# Editing a minibinder against a Ferroglobus DUF1284 domain-containing protein

Target sequence: MSKLRGHHLICLNFFKGEGYSEEFVEAVRKAVSSEKVVVVSGGDDVCEKCPSWENGCKSYGEDYIRRIDELALSLLGIKEGEEVSWKEIRDRLKGAMKTWRREVCSECEWLKVCRETEIWKSV

Starting binder: SNVPPPEMSRRERIAMMKELHQLMTPIMEELRAQGASQRELMRVRRQIMREFFRAKRRAHRAAQ

The predicted pose of the binder on its target:
């Protein structure tokens, strides 16, 4: 069962095979192919494959990433340590997206990729 | 815009995003060390992304 930090519970609904390395993409594919994931704080199974990971996100800054993790969990009504299904996450996703788009997606290098997915358009 | 050229393969897009990340990370680390606010970090990030993708689109077109 893949371990995911808060913002990945939202963002990985929109990734369709894109990423920073083949290892990164495979970690995402594994996480989204499982029925359920476990929610963690700090670095997760995807972070471990990110080129900018070194005891924290060096690209955005770990403090920022932890803040958006907390925001994601709050918007989804999910707690650290929970096991959650992708169905549960998707059922809550529409309610989260107005805030998430405004606070997070507007600054994201993946925005154009995410915006073109069918699930983005539906939520 | 900060969009990969549409004619690129998935593998080429992955390599390009890795290159962007490798370019971005030391710049962001230096700005944070200098005390830049989160708002300023995001502003500079947007500018770097815009310039990077514009340059990549120009290079891709020139190779056609």
């Amino acid at each position: 069962m893949s371990k995911l930090r808060g913002h990945h519970l939202i963002c990985l609904n929109f990734f369709k095979g894109e990423g920073y390395s083949e290892e990164f993409v495979e970690a995402v594919r594994k996480a989204v192919s499982s029925e359920k994931v476990v929610v963690v704080s700090g670095g997760d199974d995807v972070c471990e494959k990110c080129p900018s990971w070194e005891n924290g996100c060096k690209s955005y800054g770990e403090d920022y990433i932890r803040r958006i993790d907390e925001l994601a969990l709050s918007l989804l009504g999910i707690k650290e340590g929970e096991e959650v299904s992708w169905k549960e996450i998707r059922d809550r996703l529409k309610g989260a997206m107005k805030t998430w788009r405004r606070e997070v997606c507007s600054e994201c290098e993946w925005l154009k990729v995410c915006r073109e997915t069918e699930i983005w358009k539906s939520v | 815009s900060n969009v990969p050229p549409p004619e690129m393969s998935r593998r080429e897009r992955i390599a390009m995003m890795k290159e962007l990340h490798q370019l971005m990370t030391p710049i962001m680390e230096e700005l944070r060390a200098q005390g830049a606010s989160q708002r300023e970090l995001m502003r500079v990030r947007r500018q770097i992304m815009r310039e990077f993708f514009r340059a990549k689109r120009r290079a891709h077109r020139a190779a056609q």

All structures and outcomes here are computed predictions rather than measurements, and real binding may differ.

## Arginine 10 to glutamate, arginine 46 to lysine

Q: Do these edits make the binder less effective at binding the target?

A: Yes, it is predicted to be less effective, so the starting design remains the baseline. In helix 1, Glu10 trades a hydrogen bond to the target's Gly17 backbone and a salt bridge with Glu22 for a bridge with Arg29. In helix 2, Lys46 keeps the bridge to target Glu107 and adds a bond to the Ser106 backbone. The charge reversal may be the costlier edit, but neither is tested alone.

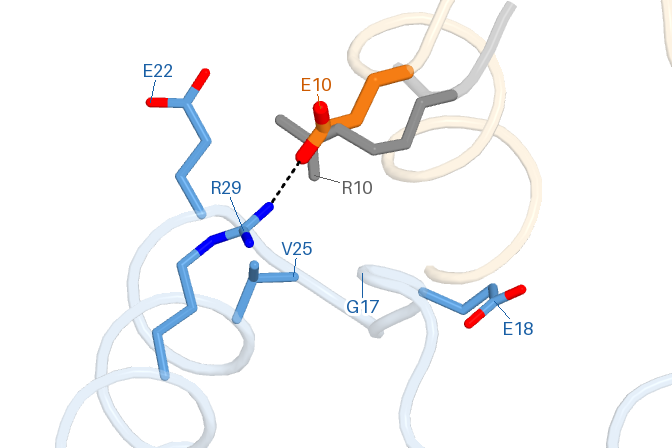
Arginine 10 to glutamate, with the old side chain gray, the new one orange, and target residues including Gly17, Glu22 and Arg29 blue. The close-ups each come from a single predicted structure, whose polar contacts are dashed; the description keeps to bonds found in a majority of the models.

## Proline 4 to phenylalanine, leucine 20 to tyrosine

Q: Does this pair give the target a stronger partner than the baseline?

A: Yes, a stronger predicted partner, and both edits carry forward. In the binder's opening loop, Phe4 rests against target Val113, where proline has no lasting contact. In helix 1, binder Tyr20 lies against target Glu109, which leucine only grazes. The larger aromatic side chains plausibly span gaps to the target.

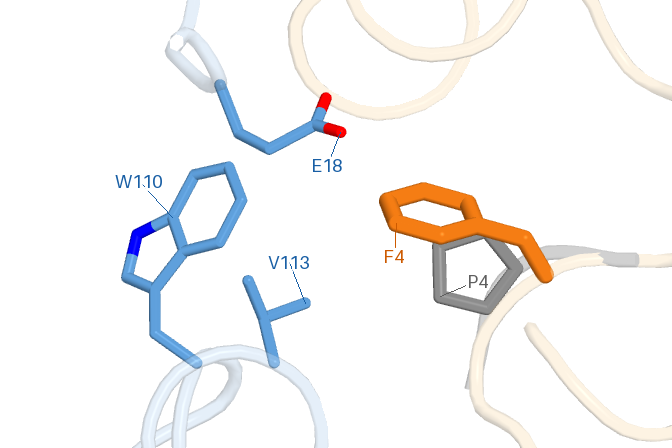
Proline 4 to phenylalanine, with target Glu18, Trp110 and Val113.

## Glutamate 29 to tyrosine

Q: Does this variant hold on to the target more tightly?

A: Seemingly not; its modelled grip loosens, and the baseline stands. Either side chain at this helix 1 position touches target Lys58. Elsewhere some hydrogen bonds form, but binder Met17, Met28 and Arg45 lose contacts with target Glu109, Ser59 and Tyr60, respectively. Those shifts may explain the decline in this setting.

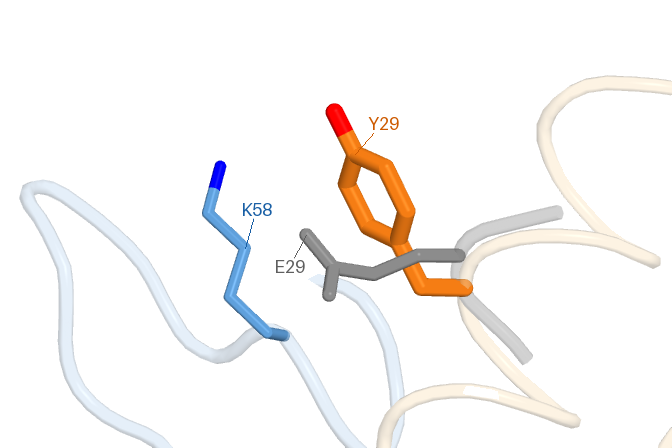
Glutamate 29 to tyrosine, beside target Lys58.

## Isoleucine 14 to glutamine

Q: What's the verdict on this edit?

A: Neutral. Predicted binding is about the same, and the baseline keeps Ile14. From helix 1, isoleucine sits against target Ser21 and Val25, whereas glutamine meets the target's Tyr20 and Ser21 and hydrogen-bonds to its Glu22. The polar gain may roughly offset the lost hydrophobic contact.

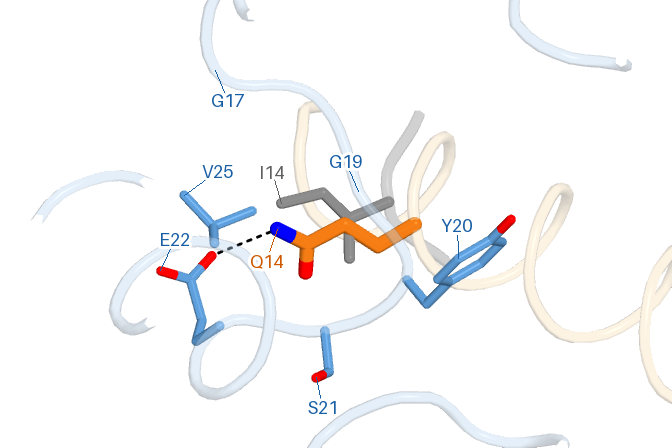
Isoleucine 14 to glutamine, with target Tyr20, Ser21, Glu22 and Val25.

## Tyrosine 20 to leucine, glutamine 38 to glutamate

Q: Is this pair an upgrade?

A: No, a predicted downgrade, and neither edit stays. In helix 2, Glu38 still touches target Tyr64 and gains a salt bridge with Arg67. Binder Leu20, however, scarcely reaches target Glu109. Losing the aromatic ring may outweigh the new charge pair.

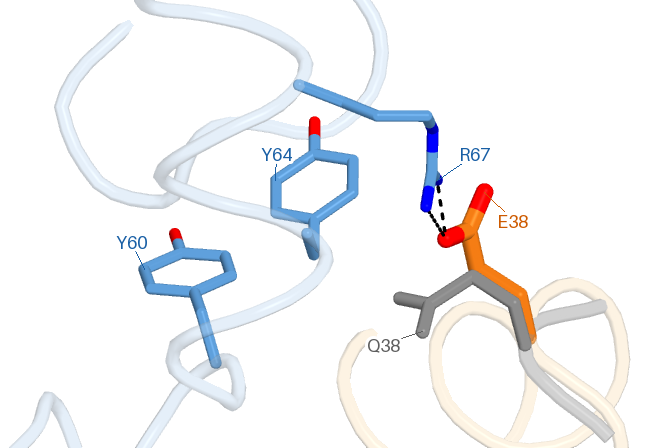
Glutamine 38 to glutamate, with target Tyr60, Tyr64 and Arg67.

## Arginine 11 to tyrosine, methionine 42 to isoleucine

Q: Does this variant retain, exceed or fall short of the baseline's binding?

A: It falls short in the prediction and is set aside. In helix 1, Tyr11 leans on target Glu22, which arginine only brushes. In helix 2, Ile42 touches target Glu107 instead of Tyr60. A shorter, branched side chain may fit less well there, or removing a positive charge near Glu22 may hurt.

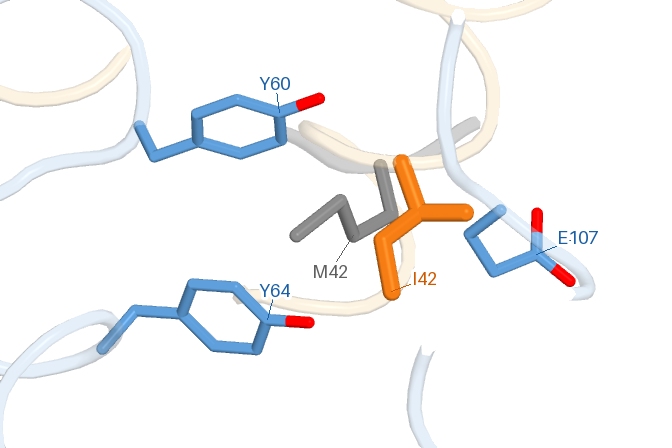
Methionine 42 to isoleucine, with target Tyr60, Tyr64 and Glu107.

## Valine 3 to phenylalanine, tyrosine 20 to leucine

Q: Do these edits render the binder less effective?

A: Yes, less effective as modelled, so both are dropped. In the loop, Phe3 keeps valine's contact with target Lys112 and adds Val113, while binder Leu20 again hardly meets target Glu109. Both variants that restore leucine fare worse despite gains at the other edited site, suggesting that the binder's Tyr20 matters.

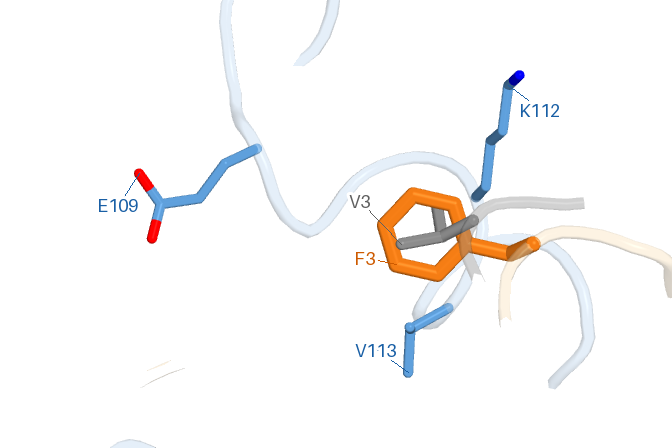
Valine 3 to phenylalanine, with target Glu109, Lys112 and Val113.

## Threonine 25 to isoleucine

Q: Could you check whether this edit gives the target a stronger partner?

A: Yes, it is expected to be stronger, and Ile25 joins the baseline. This helix 1 position stays against target Ser52 and shifts from Lys58 to Ser59. Farther away, binder Phe4 gains contact with target Glu18, and binder Ile14 with target Glu22. A larger, nonpolar side chain may sit more snugly against the serine-bearing target loop.

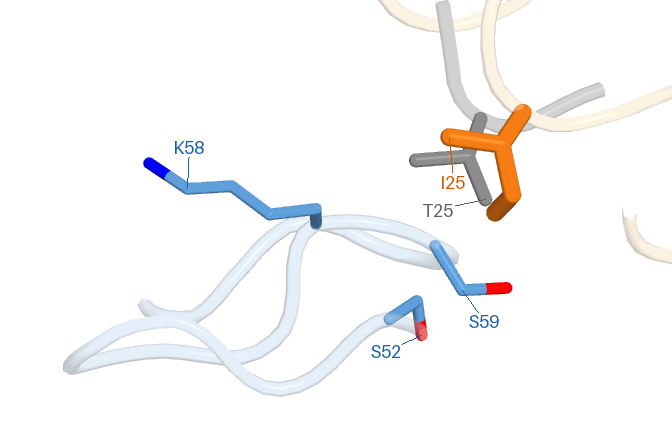
Threonine 25 to isoleucine, with target Ser52, Lys58 and Ser59.

## Phenylalanine 4 to leucine, arginine 32 to lysine

Q: Does this variant grip the target more tightly?

A: Seemingly not; its predicted grip loosens greatly, and it is discarded. Leu4 keeps the loop's contact with target Glu18 and adds Trp110 and Val113. In helix 1, Arg32 hydrogen-bonds to the backbone of target Lys58 and Ser59, but lysine finds no stable partner. Arginine's longer reach and forked hydrogen-bonding tip may count for more here than charge alone.

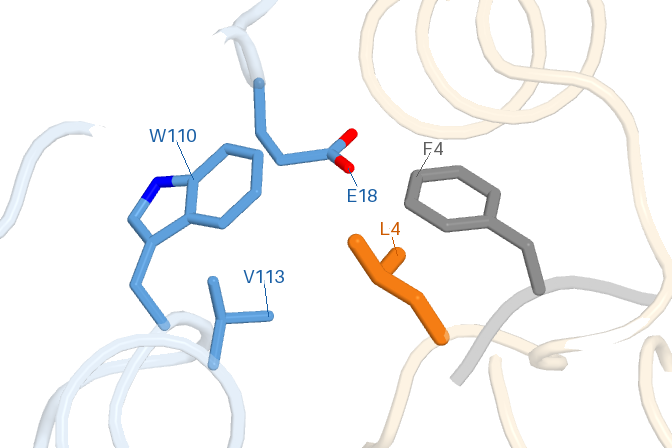
Phenylalanine 4 to leucine, with target Glu18, Trp110 and Val113.

## Arginine 45 to tryptophan, methionine 49 to tyrosine

Q: What's the verdict on these helix 2 edits?

A: Unfavourable, with much weaker computed binding, so the baseline holds. Trp45 hydrogen-bonds to target Tyr60 and Glu109 but gives up arginine's bonds to Ser59 and its salt bridge with Glu109. Tyr49 bonds to the target's Glu109 backbone but loses methionine's contact with Trp110. The bulky rings probably adapt less well to these loops than flexible chains do.

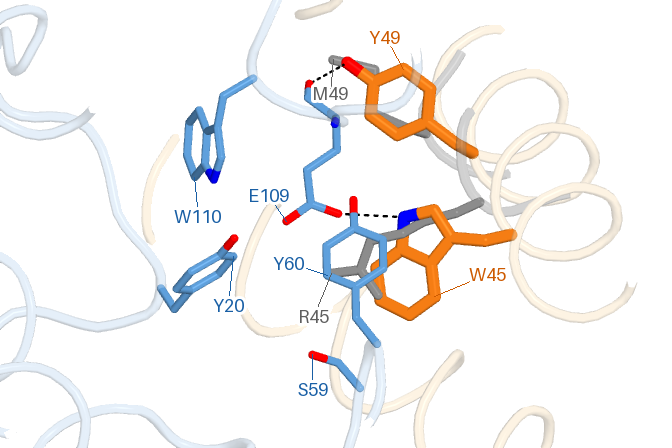
Arginine 45 to tryptophan and methionine 49 to tyrosine, with target Ser59, Tyr60, Glu109 and Trp110.

## Arginine 13 to alanine, arginine 32 to glutamate

Q: Is this helix 1 pair an upgrade?

A: No, a steep predicted downgrade, and it is not kept. The variant cannot be placed reliably on the target, so only the old contacts offer clues. Alanine cannot reproduce Arg13's salt bridge with target Glu18, and glutamate cannot donate Arg32's hydrogen bonds to the target backbone. Either loss could contribute.

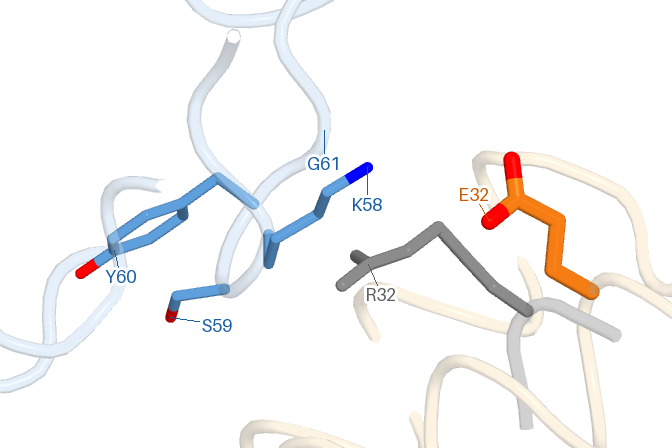
Arginine 32 to glutamate, with target Lys58, Ser59, Tyr60 and Gly61.

## Tyrosine 20 to valine, glutamine 38 to methionine

Q: Does this variant match, exceed or fall short of the baseline's binding?

A: It falls far short as modelled, and the baseline is unchanged. Binder Tyr20 hydrogen-bonds to target Glu109 and rests on Trp110, while the small valine holds neither. Met38 lies along target Asp63, Tyr64 and Arg67 but lacks glutamine's bond to the Tyr60 backbone. The added packing apparently cannot cover these losses.

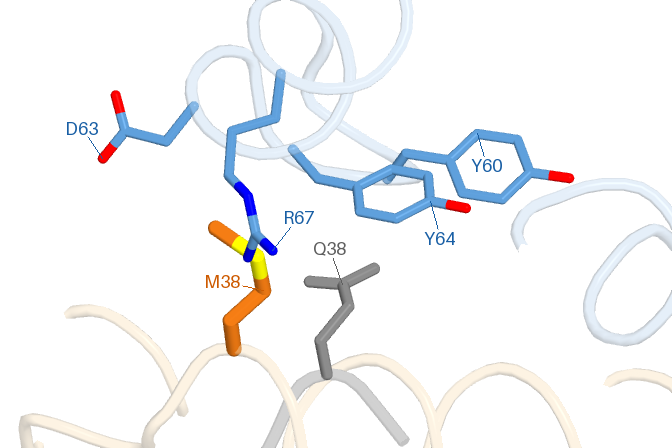
Glutamine 38 to methionine, with target Tyr60, Asp63, Tyr64 and Arg67.

## Glutamate 29 to tyrosine, arginine 45 to lysine

Q: Do these edits leave the binder less effective?

A: No, more effective by prediction, and both enter the baseline. Tyr29 settles against target Lys58, which glutamate now only skims, and hydrogen-bonds to Glu54. Lys45 preserves the bonds to target Ser59, though not the salt bridge with Glu109. Tyr29 alone fares worse on the earlier baseline, so its value may depend on Lys45, Ile25 or both.

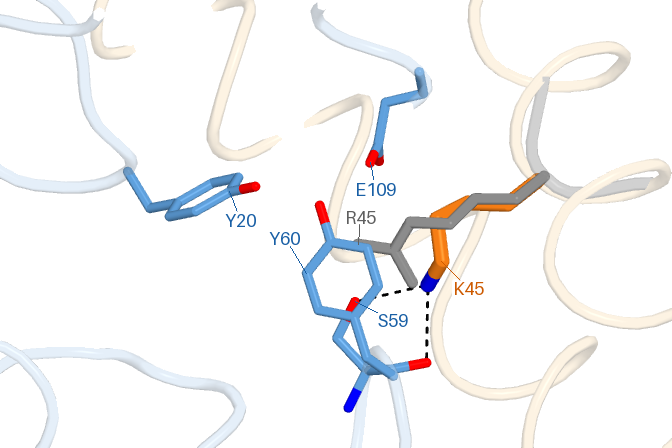
Arginine 45 to lysine, with target Tyr20, Ser59, Tyr60 and Glu109.

## Glutamine 38 to glutamate, arginine 46 to glutamate

Q: Does the target gain a stronger partner from this pair?

A: No, a far weaker predicted one, which is dropped. Its position on the target is uncertain. In the baseline, Gln38 bonds to the target's Tyr60 backbone, while Arg46 forms a salt bridge with target Glu107 and lies against Cys108 and Glu109. That acidic patch would likely repel Glu46.

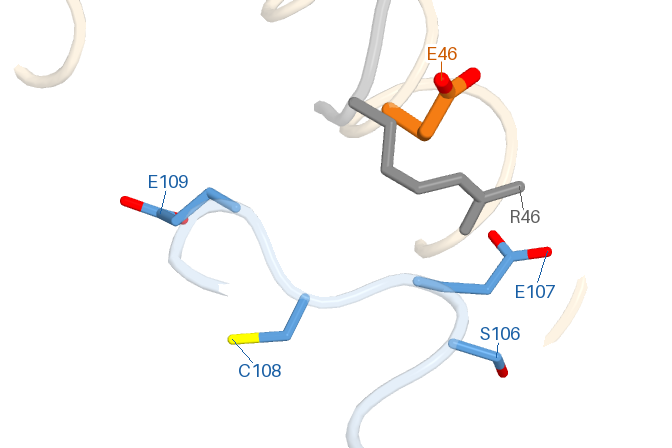
Arginine 46 to glutamate, with target Ser106, Glu107, Cys108 and Glu109.

## Lysine 45 to isoleucine, phenylalanine 53 to glutamine

Q: Does this variant hold the target more firmly?

A: Seemingly not; its computed hold is far looser, and the baseline stays. No dependable bound arrangement emerges. Isoleucine's side chain cannot make Lys45's hydrogen bonds to target Ser59, and glutamine removes the helix 2 ring that meets target Trp110. Both losses may matter.

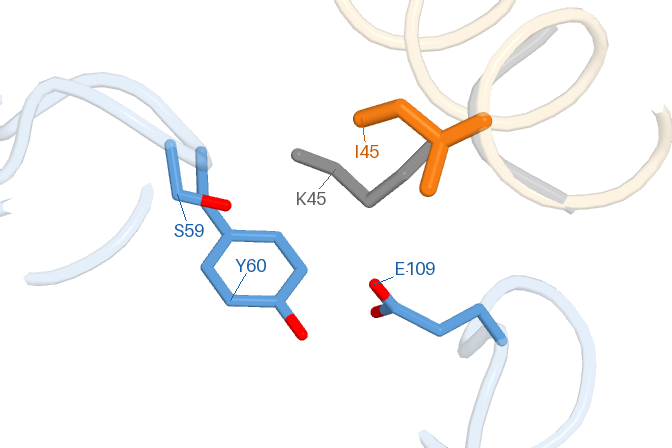
Lysine 45 to isoleucine, laid onto the earlier design's pose, with target Ser59, Tyr60 and Glu109.

## Phenylalanine 4 to isoleucine, isoleucine 25 to alanine

Q: What's the verdict on this pair?

A: Unfavourable: expected binding is much weaker, and neither edit is kept. Ile4 still touches target Glu18, but Ala25 loses touch with target Ser59. The binder's Ser1 and Asn2 also lose their hydrogen bonds to target Glu116. This fits a need for bulk at position 25, although the loop edit may share the blame.

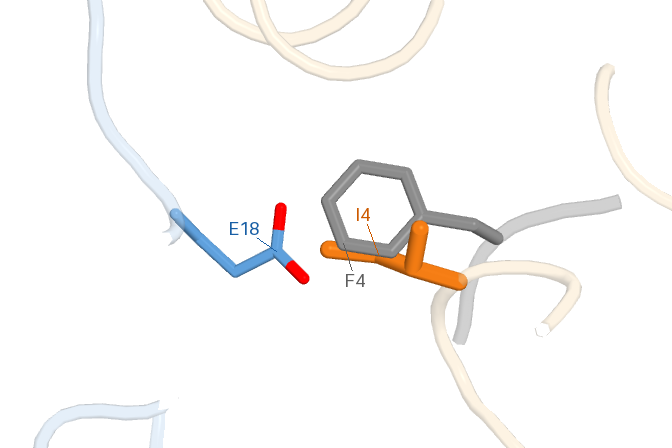
Phenylalanine 4 to isoleucine, beside target Glu18.

## Arginine 13 to leucine, arginine 46 to tyrosine

Q: Are these edits an upgrade?

A: No, a large modelled downgrade, leaving the baseline in place. The variant's placement is too uncertain to show new contacts. Uncharged side chains cannot replace the arginines' salt bridges to target Glu18 and Glu107, which plausibly explains the result.

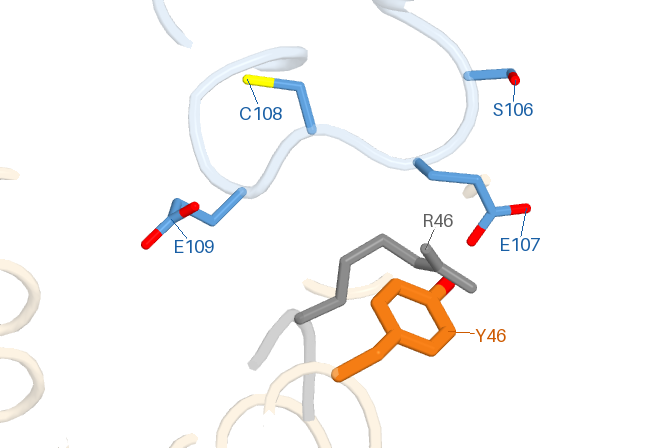
Arginine 46 to tyrosine, with target Ser106, Glu107, Cys108 and Glu109.

## Lysine 18 to phenylalanine, methionine 24 to leucine

Q: Does this helix 1 variant retain, exceed or fall short of the baseline's binding?

A: It is predicted to fall far short and is not adopted. Lys18 and Met24 only graze target Tyr20 and Ser59, whereas Phe18 rests on target Pro51 and Leu24 on target Ser59. These local gains do not explain the decline. The binder's opening loop does lose contacts with target Val113 and Glu116, which may contribute.

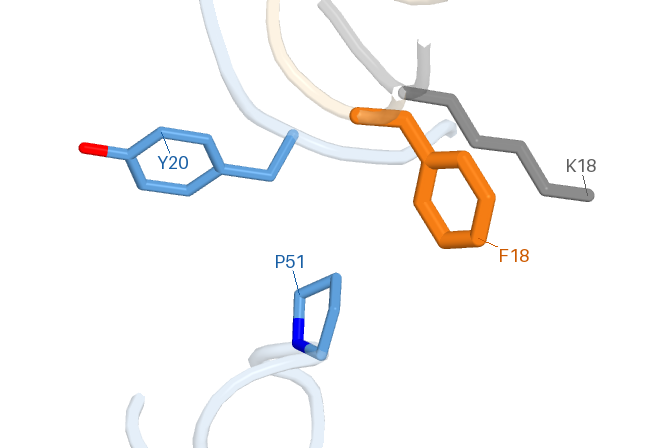
Lysine 18 to phenylalanine, with target Tyr20 and Pro51.

## The final design

The best design overall is: SNVFPPEMSRRERIAMMKEYHQLMIPIMYELRAQGASQRELMRVKRQIMREFFRAKRRAHRAAQ

It carries proline 4 to phenylalanine, leucine 20 to tyrosine, threonine 25 to isoleucine, glutamate 29 to tyrosine and arginine 45 to lysine. It is predicted to bind far better than the start, with a confidently modelled interface.

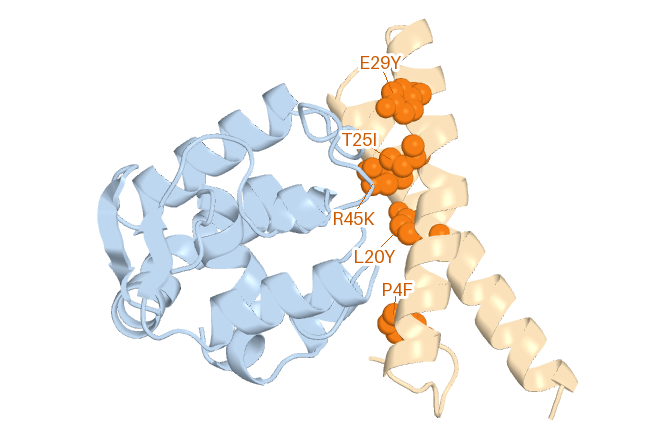
The final complex, with the target pale blue, the binder pale orange and side chains that differ from the start as orange spheres.

## What this target wants from a binder

The predictions favour positive side chains facing the target's glutamates: binder Arg10 at Glu22, Arg13 at Glu18 and Arg46 at Glu107. Along the target loop from Lys58 to Tyr60, they favour hydrogen-bond donors, namely binder Arg32, Gln38 and a lysine or arginine at 45, with nonpolar Ile25 alongside. Binder Tyr29 is favoured only in the design that also has Ile25 and Lys45.

Around target Trp110, the preferred design places aromatic or flexible hydrophobic side chains: binder Met17, Tyr20, Met49 and Phe53. The binder's Val3, Phe4, Ile14 and Met42 extend the packing.

Most edits come in pairs, so individual roles remain inferences. With that caution, the predictions argue against neutralising or reversing the interface arginines, swapping Arg32 for lysine, shrinking positions 20 or 25, and putting tryptophan or isoleucine at 45. They favour preserving the existing salt bridges and backbone hydrogen bonds over trading them for extra packing.